The target is a Fur family transcriptional regulator from Azonexaceae.

Target sequence: MIPDSCDETAVLDRAEASCRQRGASLTAIRREVLALLHRAPKGIKAYDLLEQIRHTRGNASPPTVYRALDFLIEQGLAHRIGRMNLFVACRHGKHSAPSLFLVCPKCNGVTELEDAAVVSSLYASLAATGHRLDSPEVEISAICPQCAAA

Starting binder sequence: SNIEEEIIRELKNIMRFSDEYDFVIAYLQYLLHEYPDDPDIVRFLRRLIRIARRLRRRQRRRQRQ

Here is the predicted structure of the unmutated complex.
Amino acid sequence: MIPDSCDETAVLDRAEASCRQRGASLTAIRREVLALLHRAPKGIKAYDLLEQIRHTRGNASPPTVYRALDFLIEQGLAHRIGRMNLFVACRHGKHSAPSLFLVCPKCNGVTELEDAAVVSSLYASLAATGHRLDSPEVEISAICPQCAAA
Amino acid sequence: SNIEEEIIRELKNIMRFSDEYDFVIAYLQYLLHEYPDDPDIVRFLRRLIRIARRLRRRQRRRQRQ
């Protein structure tokens, strides 16, 4: 059973309003992809997204999925975890750059670290050494609690 | 041909976005259904699928080592 669909609808409606304010459109397919990302908090691969989309759109093409993901990332609604080729929904919505992702090397699980103090310290250290982030995502390899207890 | 060049361009875009060969192979298989009556394009696509499957096997072996 899908948890509270009213919460999912509210998240998607807010994302749609945000896109409209920027002069863009969260089309039906883009909205559907974003919904699937929210249902996969540990991330999902593009191929698995395609297979799930095809349950409702039997003729969905890989370019349709790829372009929807590209749009969502451009809008700050999704992130690509390059180490694992996974896509995740952005949990804090906007204006948080960089996004910090904990990627477990044992189970490949992804957790977003939402901590403004850590982000501020990271920026301070980068500035002190003359470095600048070239990506809105920072991936950190860290063993998750489940794998650490095994 | 112009179609082959467009396919290569789109593959480059996909590969920059994601290097998962399952998705690349799915795209190429989709294109086989879009060009069923063009034997040159079908041959081109089947060759690319073979290459992609070989690269996927190499990638999987390296990940296990």

All structures and binding outcomes described here come from computational prediction and have not been measured.

The first step, p.Asn13Leu + p.Phe23Tyr, ranks worse than the starting design. Binder Asn13 only grazes target Tyr66, whereas Phe23, on the second helix, nestles among the target's Ala46, Tyr47, Leu50, Pro62, Val65 and Tyr66. The variant has no reliable placement on the target. A hydroxyl may be costly in such nonpolar surroundings, although either mutation could be responsible.

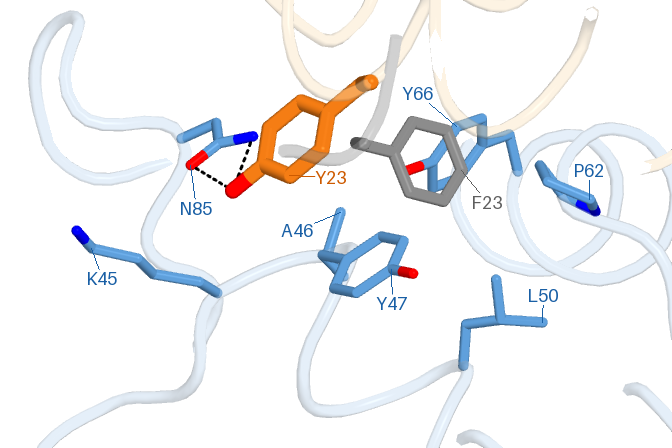
Close-up of p.Phe23Tyr, with the old side chain in gray, the new one in orange, and target residues including Ala46, Tyr47, Leu50, Pro62 and Tyr66 in blue. Throughout, dashed lines are the polar contacts of just the one model drawn; the text counts only contacts that most of the models share.

The pair p.Ser18Lys + p.Tyr27Phe is predicted to weaken binding. Ser18, in the loop after the binder's first helix, brushes target Arg80, Asn85 and Phe87, while binder Tyr27 rests on target Pro62 and Pro63. The new complex is too uncertain to interpret, but a lysine could bring unwelcome positive charge close to Arg80.

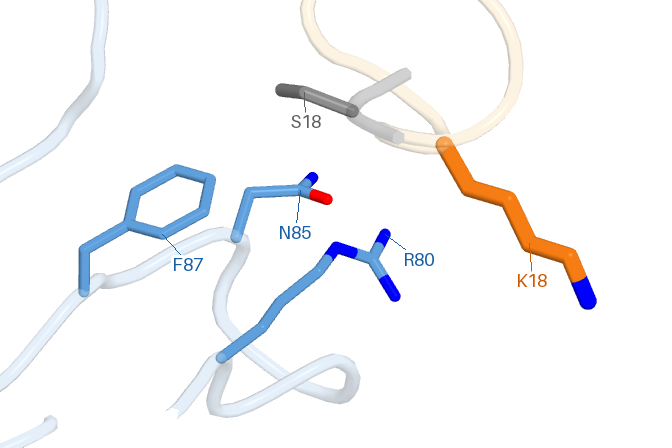
The p.Ser18Lys variant laid onto the earlier design's pose, with target Arg80, Asn85 and Phe87.

With p.Ser18Lys + p.Asp22Tyr, the design ranks far worse. Besides the loop lysine, this step puts a bulky ring where the binder's small Asp22 lies against target Tyr47. No dependable binding mode emerges. Both lysine variants fall behind, which casts suspicion on that residue without isolating it.

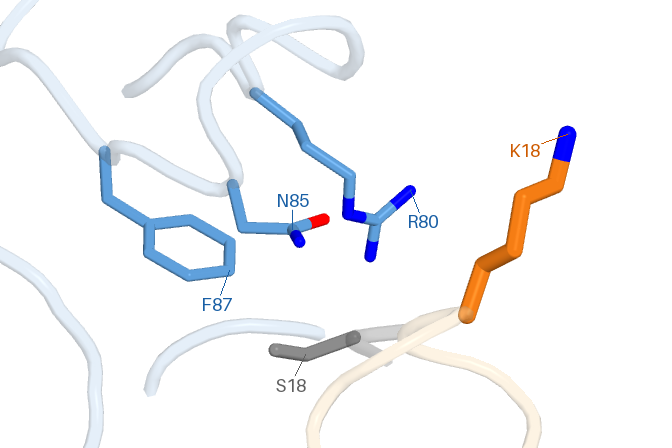
Close-up of p.Ser18Lys with target Arg80, Asn85 and Phe87.

The combination p.Glu10Ser + p.Glu20Asn is expected to hurt. Binder Glu10 lightly touches target Tyr66 and Arg67. Glu20, in the binder's loop, lies against target Lys45 and Ala46 and hydrogen-bonds to the backbone of Ala46 and Tyr47. The variant's position is unresolved. Each mutation removes a negative charge near a basic target residue, which may explain the decline.

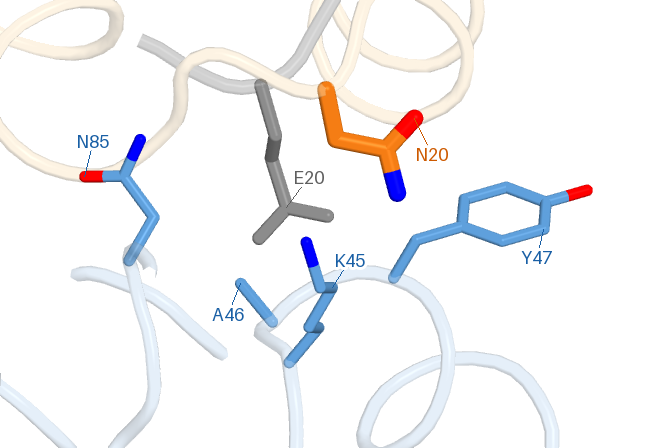
Close-up of p.Glu20Asn with target Lys45, Ala46, Tyr47 and Asn85.

A design carrying p.Phe17Tyr + p.Glu20Lys is predicted to bind worse. Phe17, at the end of the binder's first helix, packs against target Tyr66, Leu69, Asp70, Ile73 and Phe87, and also makes a backbone hydrogen bond with Arg80. The variant cannot be placed with confidence. Tyrosine adds bulk and polarity in a largely hydrophobic spot, while lysine cannot accept hydrogen bonds through its side chain and may repel target Lys45.

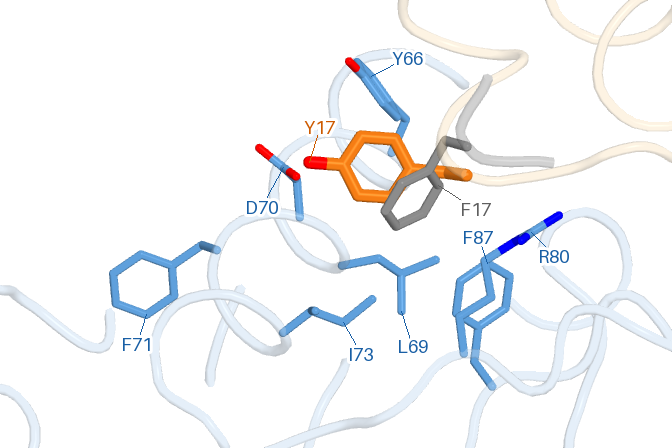
The p.Phe17Tyr variant laid onto the earlier design's pose, with target residues including Tyr66, Leu69, Asp70, Ile73 and Phe87.

On its own, p.Phe23Val ranks worse, and no convincing complex is obtained. Valine is nonpolar but short, and probably cannot span the surface from target Tyr47 to Tyr66 that the ring covers. Taken with the earlier tyrosine variant, this suggests that the site prefers a side chain that is both large and nonpolar.

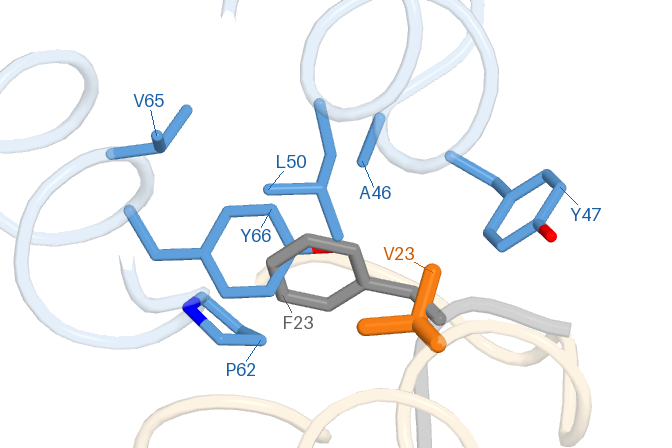
Close-up of p.Phe23Val with target Ala46, Tyr47, Leu50, Pro62, Val65 and Tyr66.

The single mutation p.Tyr27Phe leaves the ranking about the same, so the starting design remains the best design so far. Phenylalanine sits on target Pro62 and Pro63 just as tyrosine does, although binder Glu20 loses its packing against target Ala46. Aromatic faces pair well with proline rings, and the hydroxyl appears dispensable. This points to Lys18 as the likelier liability when the two mutations are combined.

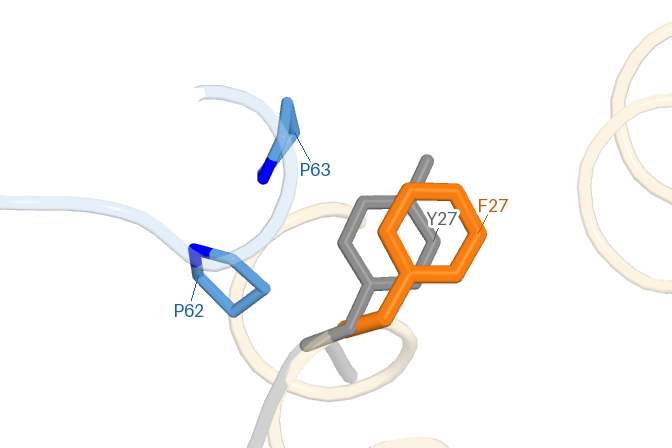
Close-up of p.Tyr27Phe with target Pro62 and Pro63.

The step p.Glu20Asp + p.Leu45Val ranks better and gives the best design so far. Binder Asp20 gives up the glutamate's packing on target Lys45 and Ala46 but keeps the hydrogen bonds to the backbone of Ala46 and Tyr47. A shorter carboxylate side chain may make these bonds at less cost in flexibility. Binder position 45, on the third helix, has no lasting target contact with either residue, though an indirect contribution cannot be excluded.

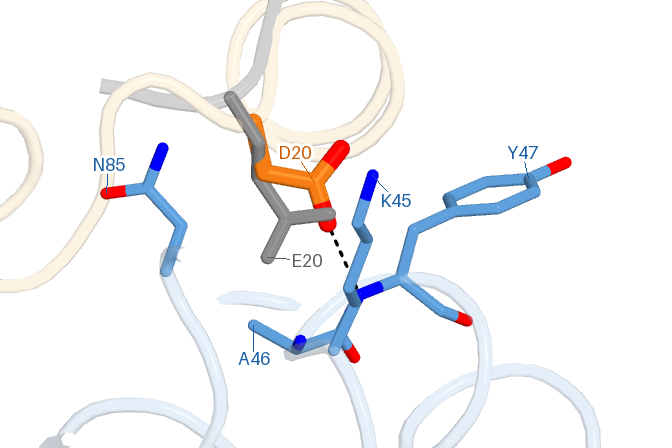
Close-up of p.Glu20Asp with target Lys45, Ala46, Tyr47 and Asn85.

Adding p.Ile3Val + p.Asp19Ile makes little difference to predicted binding, and neither is kept. Binder position 3 stays clear of the target. In the loop, Asp19 hydrogen-bonds to target Asn85, whereas isoleucine merely skims it. Those polar contacts seem to be worth little, perhaps because water can satisfy the same groups.

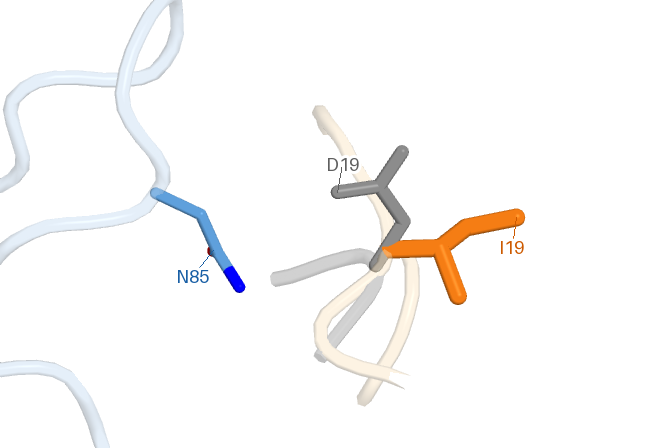
Close-up of p.Asp19Ile with target Asn85.

The mutation p.Phe17Leu is predicted to strengthen binding and is carried forward. In the best design so far, Phe17 packs on target Tyr66, Asp70, Ile73 and Phe87. Leucine retains Tyr66, Phe87 and the backbone hydrogen bond with Arg80, and exchanges Asp70 and Ile73 for Leu69. Binder Glu10 also gains a salt bridge to target Arg67. The smaller hydrophobic side chain may let the first helix settle more favorably.

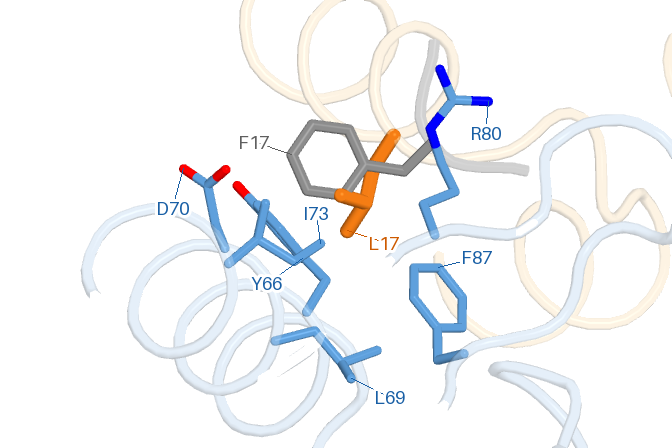
Close-up of p.Phe17Leu with target Tyr66, Leu69, Asp70, Ile73, Arg80 and Phe87.

Introducing p.Ile14Leu + p.Asp20Ala is expected to hurt substantially, and leaves no trustworthy model of the complex. Binder Ile14 packs on target Tyr66, and leucine offers the same volume in a different shape. Alanine removes the carboxylate that engages the backbone of target Ala46 and Tyr47. That is the more drastic chemical change and the likelier cause, though the effects are not separated.

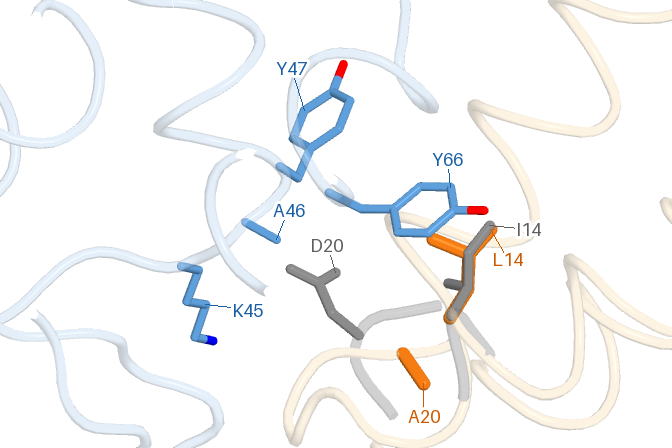
The p.Ile14Leu + p.Asp20Ala variant laid onto the earlier design's pose, with target Lys45, Ala46, Tyr47 and Tyr66.

With p.Ser18Gln + p.Asp19Ile, the binder is predicted to bind better, and this becomes the best design so far. Where Ser18 lies on target Phe87, Gln18 reaches Arg80 and Gly82 and makes a backbone hydrogen bond with Asn85. Ile19 trades the aspartate's hydrogen bond to Asn85 for nonpolar packing on target Ala46 and Phe87.

The surrounding contacts shift too. Binder Arg16 gains a backbone hydrogen bond with target Arg80, and binder Asp20 now packs on target Lys45. Binder Leu17 moves from target Tyr66 and Leu69 to Asp70, while binder Glu10 stops packing on Tyr66. Since Ile19 brings no clear gain in its earlier setting, the benefit may depend on Gln18 or Leu17 seating the loop differently.

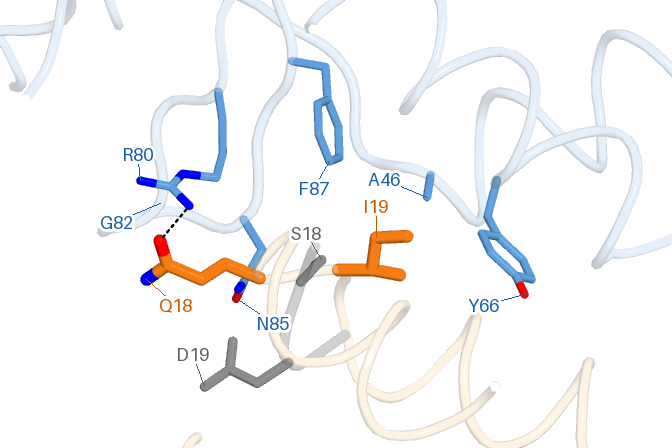
Close-up of p.Ser18Gln + p.Asp19Ile with target Ala46, Tyr66, Arg80, Gly82, Asn85 and Phe87.

The pair p.Asp22Ser + p.Ala26Glu ranks about level with the best design so far and is not adopted. Both binder positions still lie against target Tyr47. Glu26 also reaches target Leu50 and forms a salt bridge with Arg54, but it comes close to the like-charged Glu51. Attraction and repulsion may roughly cancel, so a new salt bridge has to be judged together with its neighbors.

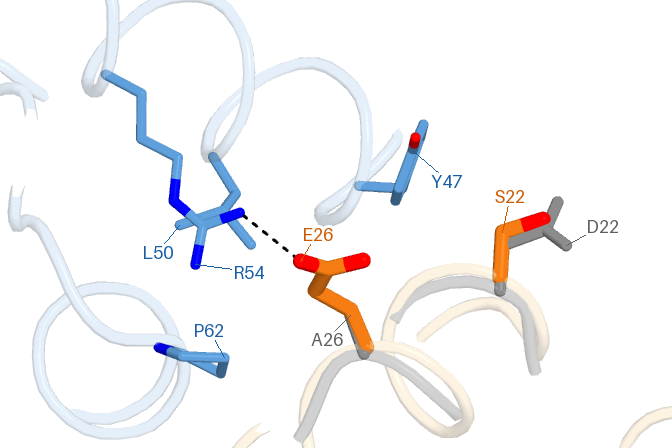
Close-up of p.Asp22Ser + p.Ala26Glu with target Tyr47, Leu50, Arg54 and Pro62.

A large weakening of binding is predicted for p.Asp20Tyr + p.Asp22Glu, with no well-defined arrangement of the two proteins. Binder Asp20 fits against target Lys45 and Asn85 while bonding to the backbone of Ala46 and Tyr47, a compact polar role that tyrosine is unlikely to fill. The longer Glu22 beside target Tyr47 is a milder change, but may contribute.

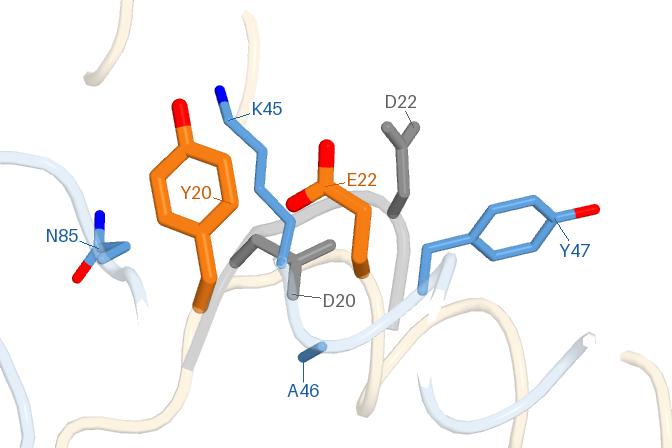
Close-up of p.Asp20Tyr + p.Asp22Glu with target Lys45, Ala46, Tyr47 and Asn85.

The step p.Glu10Ala + p.Tyr27His ranks far worse. Binder Glu10 by now hydrogen-bonds to target Tyr66 as well as pairing with Arg67, and alanine can do neither. Histidine offers target Pro62 and Pro63 a smaller, more polar ring than tyrosine or phenylalanine. Both changes could be costly, and the predicted complex is too doubtful to tell them apart.

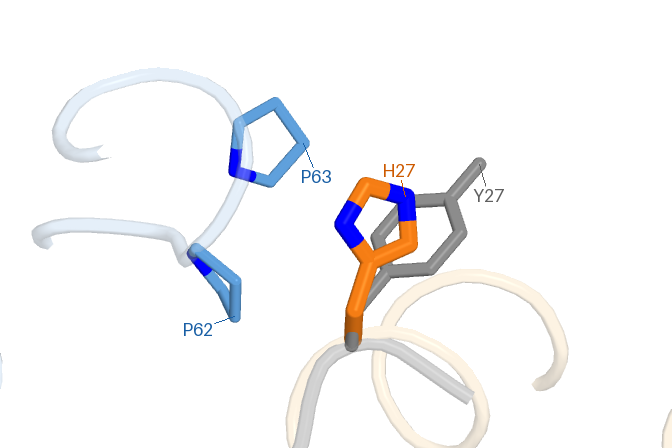
Close-up of p.Tyr27His with target Pro62 and Pro63.

By itself, p.Glu10Pro is expected to hurt greatly. The hydrogen bond to target Tyr66 and the salt bridge to Arg67 give way to a faint touch on Tyr66. Further along, binder Arg16 loses its bond with target Arg80, and binder Leu17 and Ile19 leave target Asp70 and Ala46, respectively. Proline may distort the first helix, but the serine and alanine variants also rank worse, consistent with a role for the carboxylate itself.

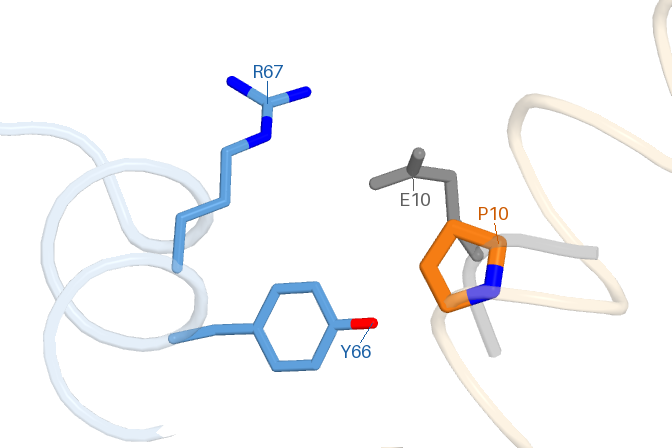
Close-up of p.Glu10Pro with target Tyr66 and Arg67.

The variant with p.Leu17Lys + p.Gln59Met is predicted to bind far worse. Leu17 packs on target Asp70, yet lysine forms no salt bridge there and only brushes Arg80 and Gly82. On the binder's third helix, Met59 loses the glutamine's hydrogen bond to target Asn85. Binder Arg16 lets go of target Arg80, and binder Ile19 leaves target Ala46 and Phe87. A charge at position 17 may unseat the loop, though the lost glutamine could also matter.

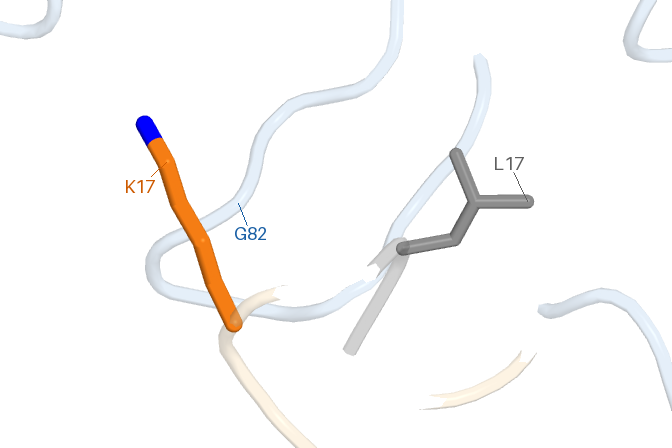
Close-up of p.Leu17Lys with the old binder laid onto the new pose, showing target Gly82.

The best design overall carries p.Phe17Leu + p.Ser18Gln + p.Asp19Ile + p.Glu20Asp + p.Leu45Val. It ranks far better than the starting design, and its interface is predicted with confidence.

Final binder sequence: SNIEEEIIRELKNIMRLQIDYDFVIAYLQYLLHEYPDDPDIVRFVRRLIRIARRLRRRQRRRQRQ

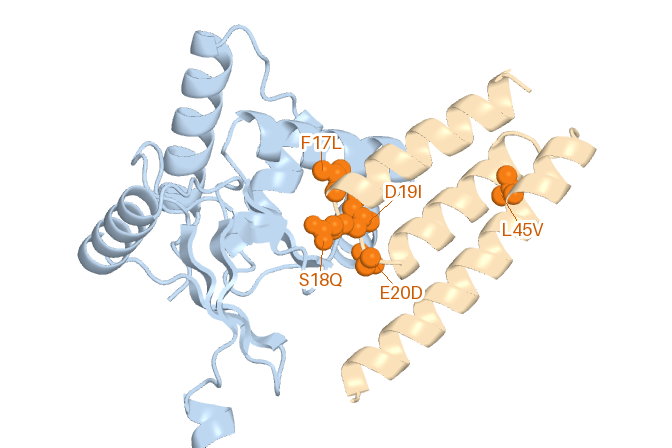
The whole final complex, with the target in pale blue, the binder in pale orange, and side chains that differ from the start as orange spheres.

Against this target, the predictions favor a large nonpolar ring at binder position 23, filling the surface around target Ala46, Tyr47, Leu50, Pro62, Val65 and Tyr66. Nearby, binder Tyr27 and Tyr30 cover target Pro62 and Pro63, with phenylalanine serving about equally well at 27. Acidic side chains are favored at two binder positions: aspartate at 20 for the backbone of target Ala46 and Tyr47, and glutamate at 10 for target Tyr66 and Arg67.

Between these acids, the favored binder has Ile14 on target Tyr66, a moderately sized hydrophobic leucine at 17, neutral Gln18 along target Arg80 and Gly82, and Ile19 against target Ala46 and Phe87. Binder Gln59 adds a hydrogen bond to target Asn85, while positions 22 and 26 tolerate some variation.

The predictions argue most directly against valine at binder position 23 and proline at 10. From paired mutations, and so less certainly, they also discourage lysine at 17, 18 or 20, tyrosine at 17, 22 or 23, histidine at 27, and removing the negative charge at 10 or 20.